Biochemist: The target is large ribosomal subunit protein uL18: MVQSVSAIRRVSRLRRHARLRKKVSGTSERPRLVVNRSARHIHVQLVNDVTGTTVAAASSIEADVRGLQGDKKVRSVRVGQLIAERAKAAGINTVVFDRGGYTYGGRIAALADSVRENGLNF

The starting design is a 65-residue minibinder: DEFTEDELKQIKKKEKSALKVYRKYQKYLEENGGDEEDFRELEEMYDQMMEKAIETVLELSAQAQ

Predicted structure:
């Protein structure tokens, strides 16, 4: 069960952390491409930070990706293809890539290369 | 300290949007044989998404002052 925002108790830590980071934000014309990676999966979202909404999403949980033969990089490439297709269907051609706390390499690099190869600029 | 009214409003918009994405993939796992680890990782990903979303709201709020 996911935690409600109302239950968050350590706001001061979040404020300090937010002030120390350089900020990447997305708009409707240039949504923020956010990556979340776990041991088994990779998830991506296109976020409009002005409206606070997710414009599109893709994940290695999806059947088209889970069924692929190959390693996690192959799945990351497919997730990149999916999010690029969905972005273009929504009229989006340019994004802001949010590389957050992840080390650039491996699956993150494969995802980013795939997104560019499929027509999104960043 | 606490969220301001404007911060909380913006965070709740992001929460609603993130929950829609989370529920989509949660349902997908339920229907397609997701195991316990898949569900745990999805919850972890949701928590990370919300932490980033809250940081984004707080950074924008600080810039507006």
């Amino acid at each position: 069960m996911v935690q409600s925002v109302s239950a968050i108790r350590r706001v001061s830590r979040l404020r300090r952390h937010a002030r120390l980071r350089k900020k990447v934000s997305g708009t409707s014309e240039r949504p923020r491409l956010v990556v979340n990676r776990s041991a088994r999966h990779i998830h991506v979202q296109l976020v409009n930070d002005v409206t606070g909404t997710t414009v599109a999403a893709a994940s290695s949980i999806e059947a088209d990706v889970r069924g692929l033969q190959g390693d996690k990089k192959v799945r990351s490439v497919r997730v990149g293809q999916l999010i690029a297709e969905r972005a273009k269907a929504a009229g989006i051609n340019t994004v802001v890539f949010d590389r957050g706390g992840y080390t650039y390499g491996g699956r993150i690099a494969a995802l980013a290369d795939s997104v560019r190869e499929n027509g999104l600029n960043f | 300290d606490e969220f301001t009214e404007d911060e909380l409003k913006q965070i709740k918009k992001k929460e609603k949007s993130a929950l829609k994405v989370y529920r989509k993939y949660q349902k997908y796992l339920e229907e397609n044989g997701g195991d316990e680890e898949d569900f745990r990782e999805l919850e972890e990903m949701y928590d990370q998404m919300m932490e980033k979303a809250i940081e984004t709201v707080l950074e924008l709020s600080a810039q507006a002052q």

Where does it sit?

Structural biologist: All the structures and binding outcomes here are computed rather than measured. The binder's two helices lie across the target's strands and adjoining helices. At one end, binder D1 and E7 form salt bridges with target R15. At the other, binder D35 and D38 pair with target R40, and Y25 on the first helix rests against target S59, I61 and E62.

Biochemist: Suppose E7R/L42A were present. Would this become a poorer binder?

Structural biologist: Yes, a far poorer one is predicted, with no reliable bound pose. In the parent, meaning the best design so far, E7 pairs with target R15, while L42 on the second helix grazes target I61. Arginine could repel R15 and alanine could loosen the binder's packing, but their effects aren't separated.

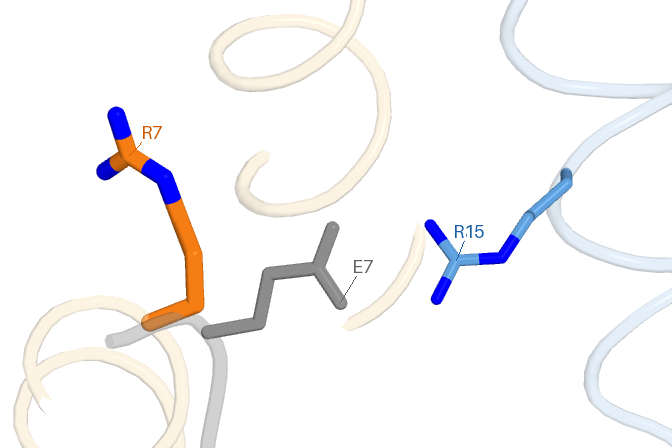
E7R laid onto the parent's pose near target R15, with the old side chain gray, the new one orange and target residues blue. Each close-up shows one of several predicted models, with close polar atoms joined by dashes; some don't hold up in repeat predictions, and the text doesn't count them.

Biochemist: If we introduced I11Y/Y25Q, should we expect an improvement?

Structural biologist: No, expect a steep decline. The parent's I11 packs against target V5, and its Y25 covers target I61 while hydrogen-bonding to E62 and the S59 backbone. This variant has no dependable placement. Losing the aromatic surface at 25 or crowding position 11 could be responsible.

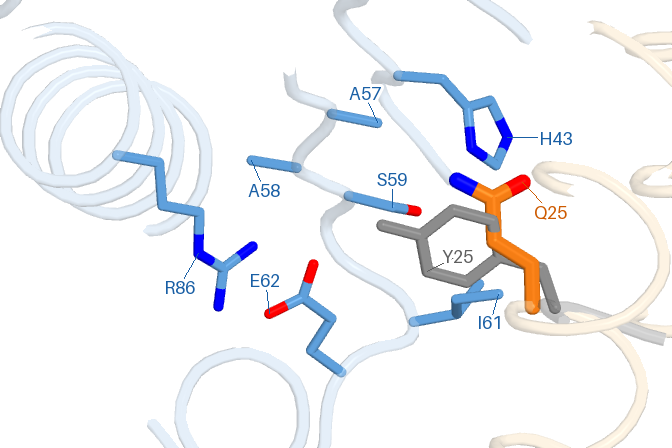
Y25Q beside target S59, I61 and E62.

Biochemist: How does the D38E substitution alter the interaction?

Structural biologist: It leaves predicted binding essentially unaltered, so the parent stays. On the second helix, glutamate keeps aspartate's salt bridges to target R40 and R66 and its hydrogen bond to H41. There seems to be room for the extra methylene.

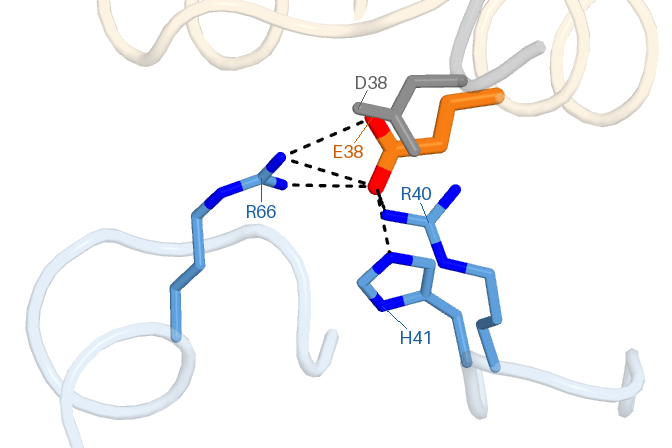
D38E among target R40, H41 and R66.

Biochemist: Does D38Q improve binding, or is it a liability?

Structural biologist: It's a severe predicted liability, and no convincing pose emerges. Glutamine is about the size of the tolerated glutamate but cannot form salt bridges. That suggests the two target arginines need a negative charge here.

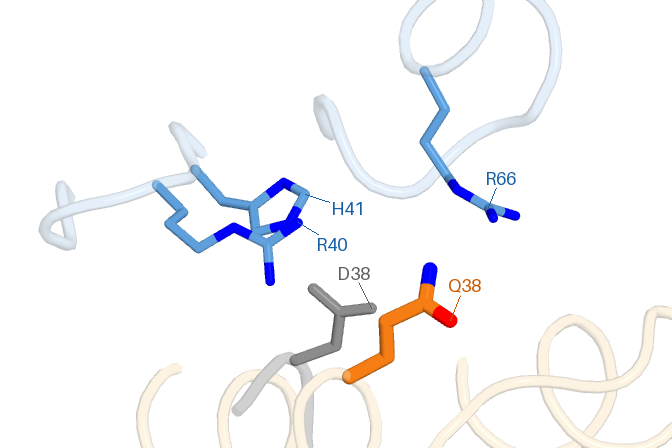
D38Q with target R40, H41 and R66.

Biochemist: Suppose the binder carried K14Y. Would it bind more poorly?

Structural biologist: No, it's predicted to bind better. On the first helix, K14 pairs with target D49 but sits near the positive target R32. Tyrosine hydrogen-bonds to D49 and packs against it and target G52, plausibly relieving repulsion while keeping the partner. This variant becomes the parent.

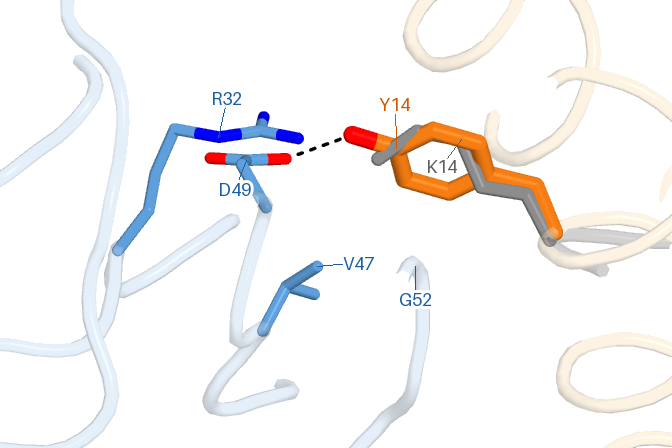
K14Y near target R32, V47, D49 and G52.

Biochemist: If we added E41Y, should the binder improve?

Structural biologist: No, expect a large decline. E41, on the second helix, hydrogen-bonds to target S38 and the R40 backbone. Tyrosine instead lies against target S38, H41 and I61 and bonds to the H43 backbone. Those contacts apparently cannot replace glutamate's polar hold on the loop.

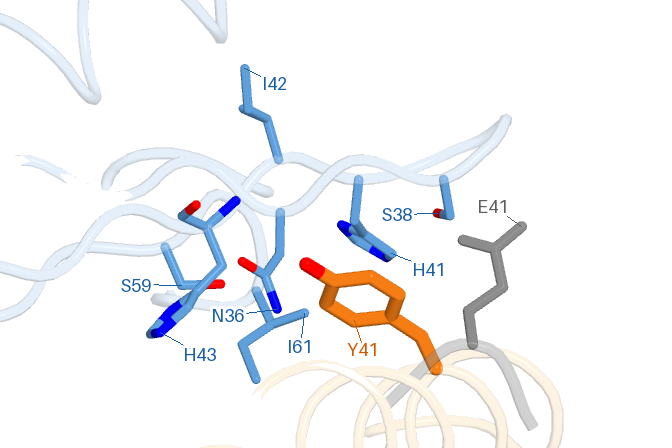
E41Y beside target S38, H41, H43 and I61.

Biochemist: What does E7Q do to the interaction?

Structural biologist: The predicted interaction is greatly diminished. The salt bridge to target R15 disappears, and glutamine finds no lasting partner. Binder D1 and E2 also lose their contacts with R15, so the charge at 7 may help organize the whole N-terminal segment.

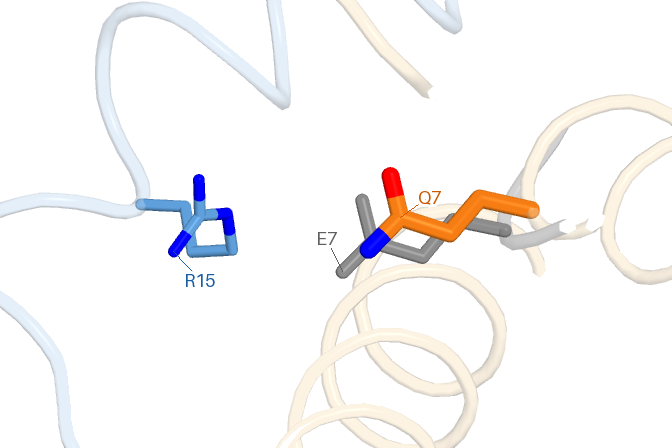
E7Q near target R15.

Biochemist: Is E7L/D38E a help or a liability?

Structural biologist: A liability, by prediction. E38 preserves the bridges to target R40 and R66, but L7 has no stable contact, and binder D1 and E2 again release target R15. Since D38E alone is neutral in the starting design, losing the acid at 7 is the likelier cause.

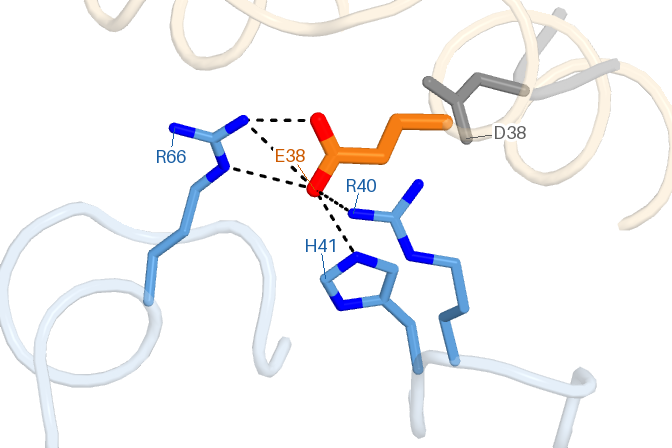
The D38E substitution of E7L/D38E, with target R40, H41 and R66.

Biochemist: Suppose K52R/T56V were present. Would binding suffer?

Structural biologist: No, it's expected to improve. On the second helix, K52 touches target V34 and bonds to the V35 backbone; arginine instead forms a salt bridge with target D98, despite nearby target R21 and R32. Position 56 makes only glancing contact either way. The new bridge is an appealing explanation, but neither substitution is isolated. Both join K14Y in the parent.

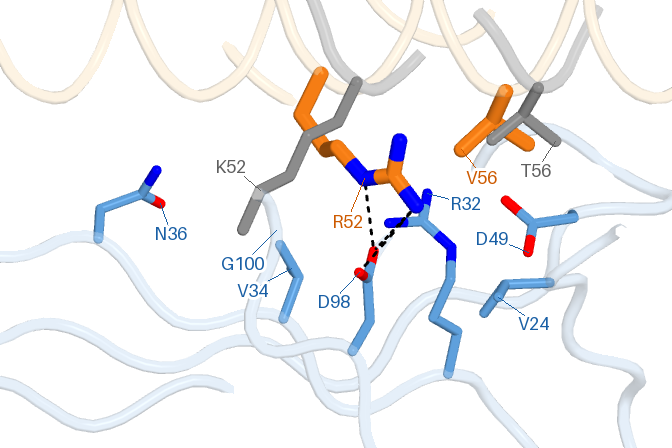
K52R/T56V near target R32, V34, D49 and D98.

Biochemist: Should we expect a gain from Y28L?

Structural biologist: No, expect no meaningful change. Late in the first helix, Y28 lies against target I61, E62 and A63 and bonds to the A63 backbone. Leucine only brushes I61 and E62, so the ring seems dispensable despite its contacts. The parent is kept.

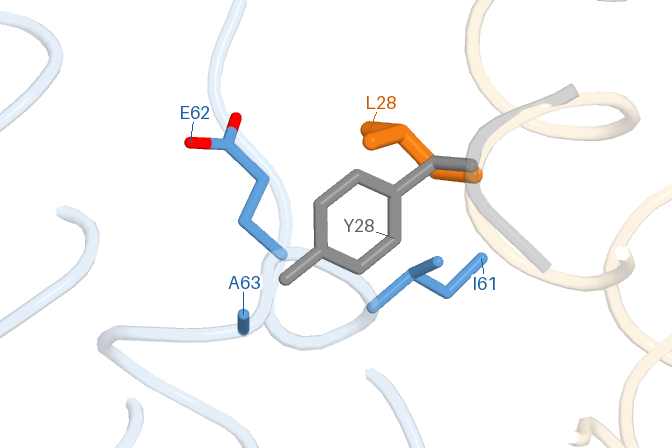
Y28L beside target I61, E62 and A63.

Biochemist: How does D1A/E55I alter the interaction?

Structural biologist: It's predicted to weaken. Alanine gives up D1's salt bridge to target R15 and hydrogen bonding to S12. On the second helix, E55 lightly touches target R21, whereas isoleucine packs against target H17 and A18. Each substitution removes an acid near an arginine, and either could be costly.

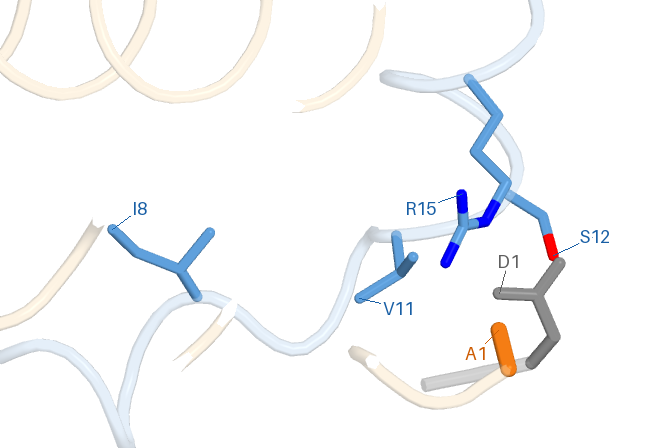
D1A near target V11, S12 and R15.

Biochemist: Does Q10N improve binding, or harm it?

Structural biologist: Neither; it's computed to be neutral. Q10, on the first helix, hydrogen-bonds to the backbone of target D49, while the shorter asparagine makes no persistent contact. That bond appears to contribute little, and the parent stands.

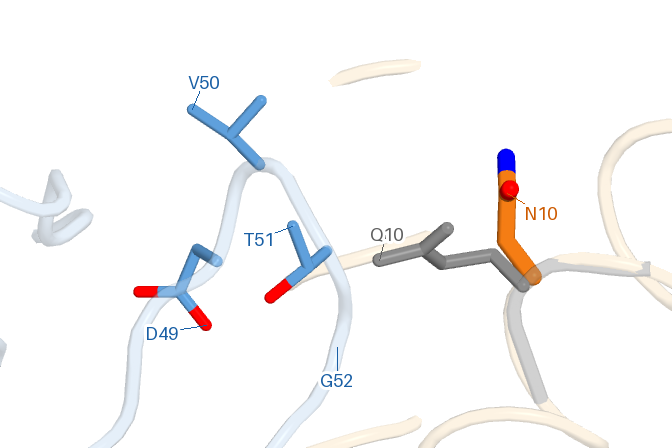
Q10N near target D49, V50, T51 and G52.

Biochemist: With K13V, would this be a poorer binder?

Structural biologist: No, it's predicted to be about as good as before. K13, on the first helix, skims target T51 and G52. Valine packs against G52, while binder Q10 loses its backbone bond to target D49. The closer contact brings no evident benefit, and valine isn't carried forward.

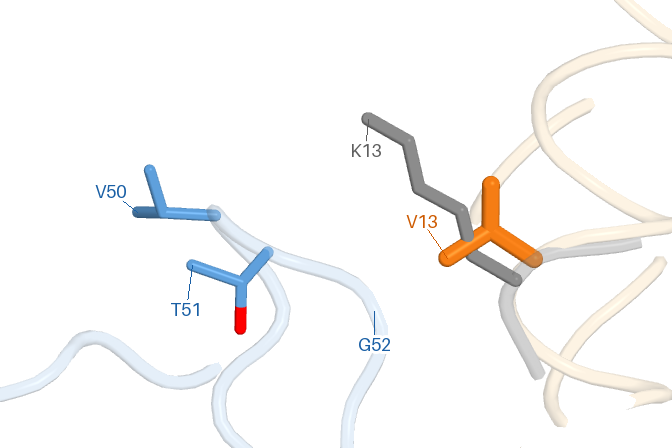
K13V beside target V50, T51 and G52.

Biochemist: If we introduced Y25I/E37Q, should binding improve?

Structural biologist: No, expect a sharp decline. Isoleucine still touches target I61 but loses tyrosine's packing on S59 and E62 and its hydrogen bond to E62. On the second helix, Q37 keeps E37's contact with target R40 and adds a hydrogen bond. I suspect the lost tyrosine, though removing the charge at 37 may also hurt.

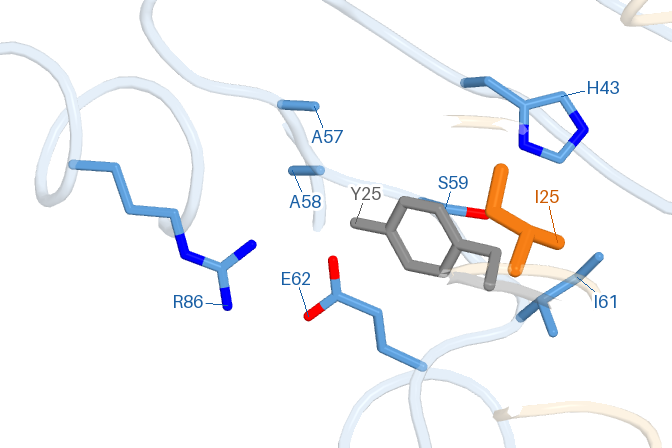
Y25I with target S59, I61 and E62.

Biochemist: What effect does E55N have on the interaction?

Structural biologist: Modelled binding is diminished. Asparagine just reaches target A18, and binder E59 loses its packing there. E55 has little direct contact with target R21 in the parent, but they form a salt bridge in the starting design. Lost attraction would fit both this variant and the one containing E55I.

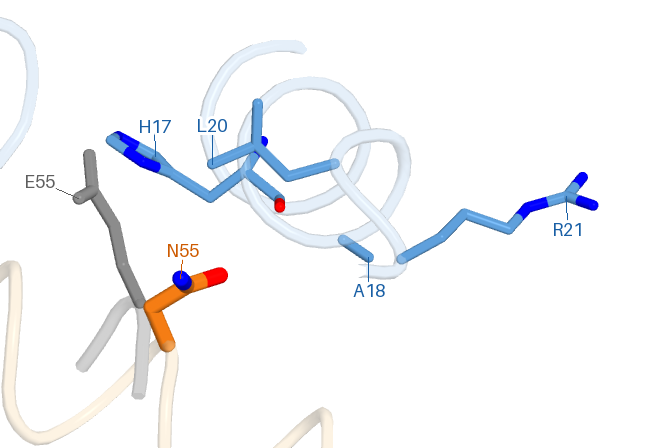
E55N near target H17, A18 and R21.

Biochemist: Is A62D an improvement or a liability?

Structural biologist: Neither; the prediction is neutral. Near the binder's C terminus, A62 rests against target R19, while aspartate holds no steady contact. Placing an acid near an arginine doesn't guarantee a salt bridge. The parent is unchanged.

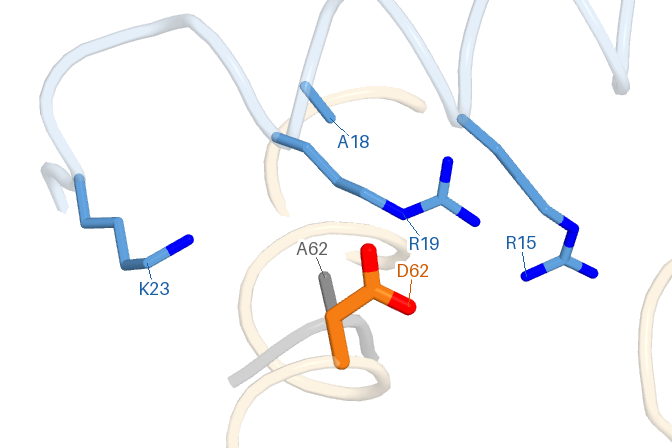
A62D near target A18, R19 and K23.

Biochemist: Suppose F3Y/M49L were present. Would the binder be poorer?

Structural biologist: No, its predicted binding is much the same. Either ring at position 3, in the N-terminal loop, packs against target V11. On the second helix, leucine keeps M49's contact with target Q45 and adds V34. These conservative substitutions seem to preserve the fit, but neither is retained.

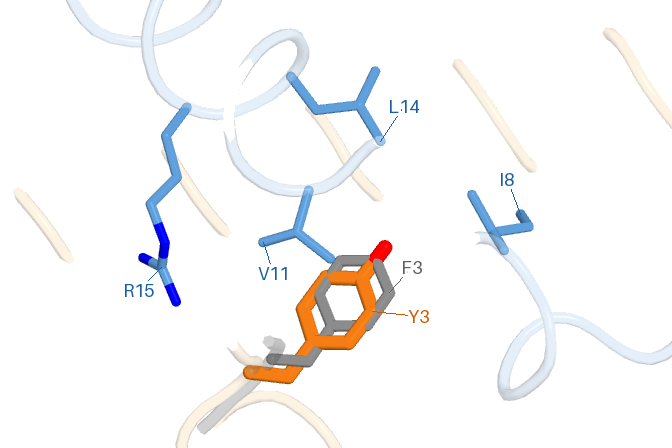
F3Y among target I8, V11, L14 and R15.

Biochemist: If we introduced Y28E, should we expect better binding?

Structural biologist: Yes, improvement is expected. Glutamate keeps the contact with target E62 and the hydrogen bond to the A63 backbone, although it leaves I61. Binder N32 also settles against target A63. Leucine lacks that bond, but tyrosine has it, so the contacts don't fully explain the gain. This variant becomes the parent.

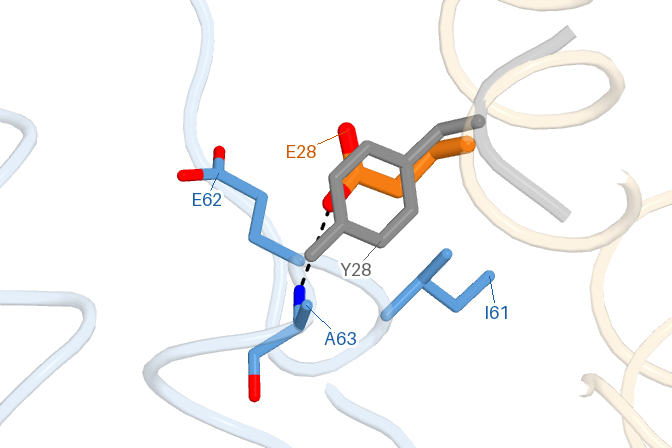
Y28E beside target I61, E62 and A63.

Biochemist: Which design is best overall?

Structural biologist: The one carrying K14Y/Y28E/K52R/T56V, predicted to bind far better than the start, with a confidently modelled interface: DEFTEDELKQIKKYEKSALKVYRKYQKELEENGGDEEDFRELEEMYDQMMERAIEVVLELSAQAQ

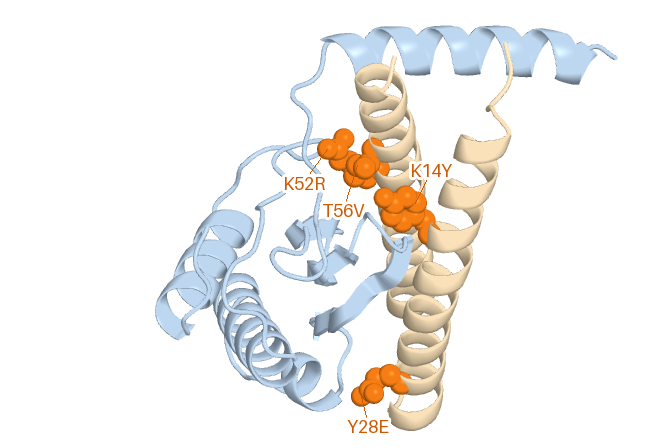
The final complex, with the target pale blue, the binder pale orange and the K14Y/Y28E/K52R/T56V side chains as orange spheres.

Biochemist: So what does this target want from a binder?

Structural biologist: The predictions favor well-placed acids facing its arginines: binder E7, probably helped by D1, at target R15; aspartate or glutamate at 38 for target R40 and R66; and E55 near target R21. They also favor binder E41 against the target's S38 to R40 loop.

Along the first helix, they favor tyrosine over lysine at 14, where target D49 and R32 lie close together, and glutamate at 28. Tyrosine at 25 looks valuable, though it is only replaced alongside other substitutions. On the second helix, R52, which reaches target D98, is favored together with V56. Binder positions 3, 10, 13, 49 and 62 tolerate the substitutions tried.

The predictions argue against removing the charge at binder positions 7, 38 or 55, even with a similar amide, against tyrosine at 41, and probably against giving up the ring at 25.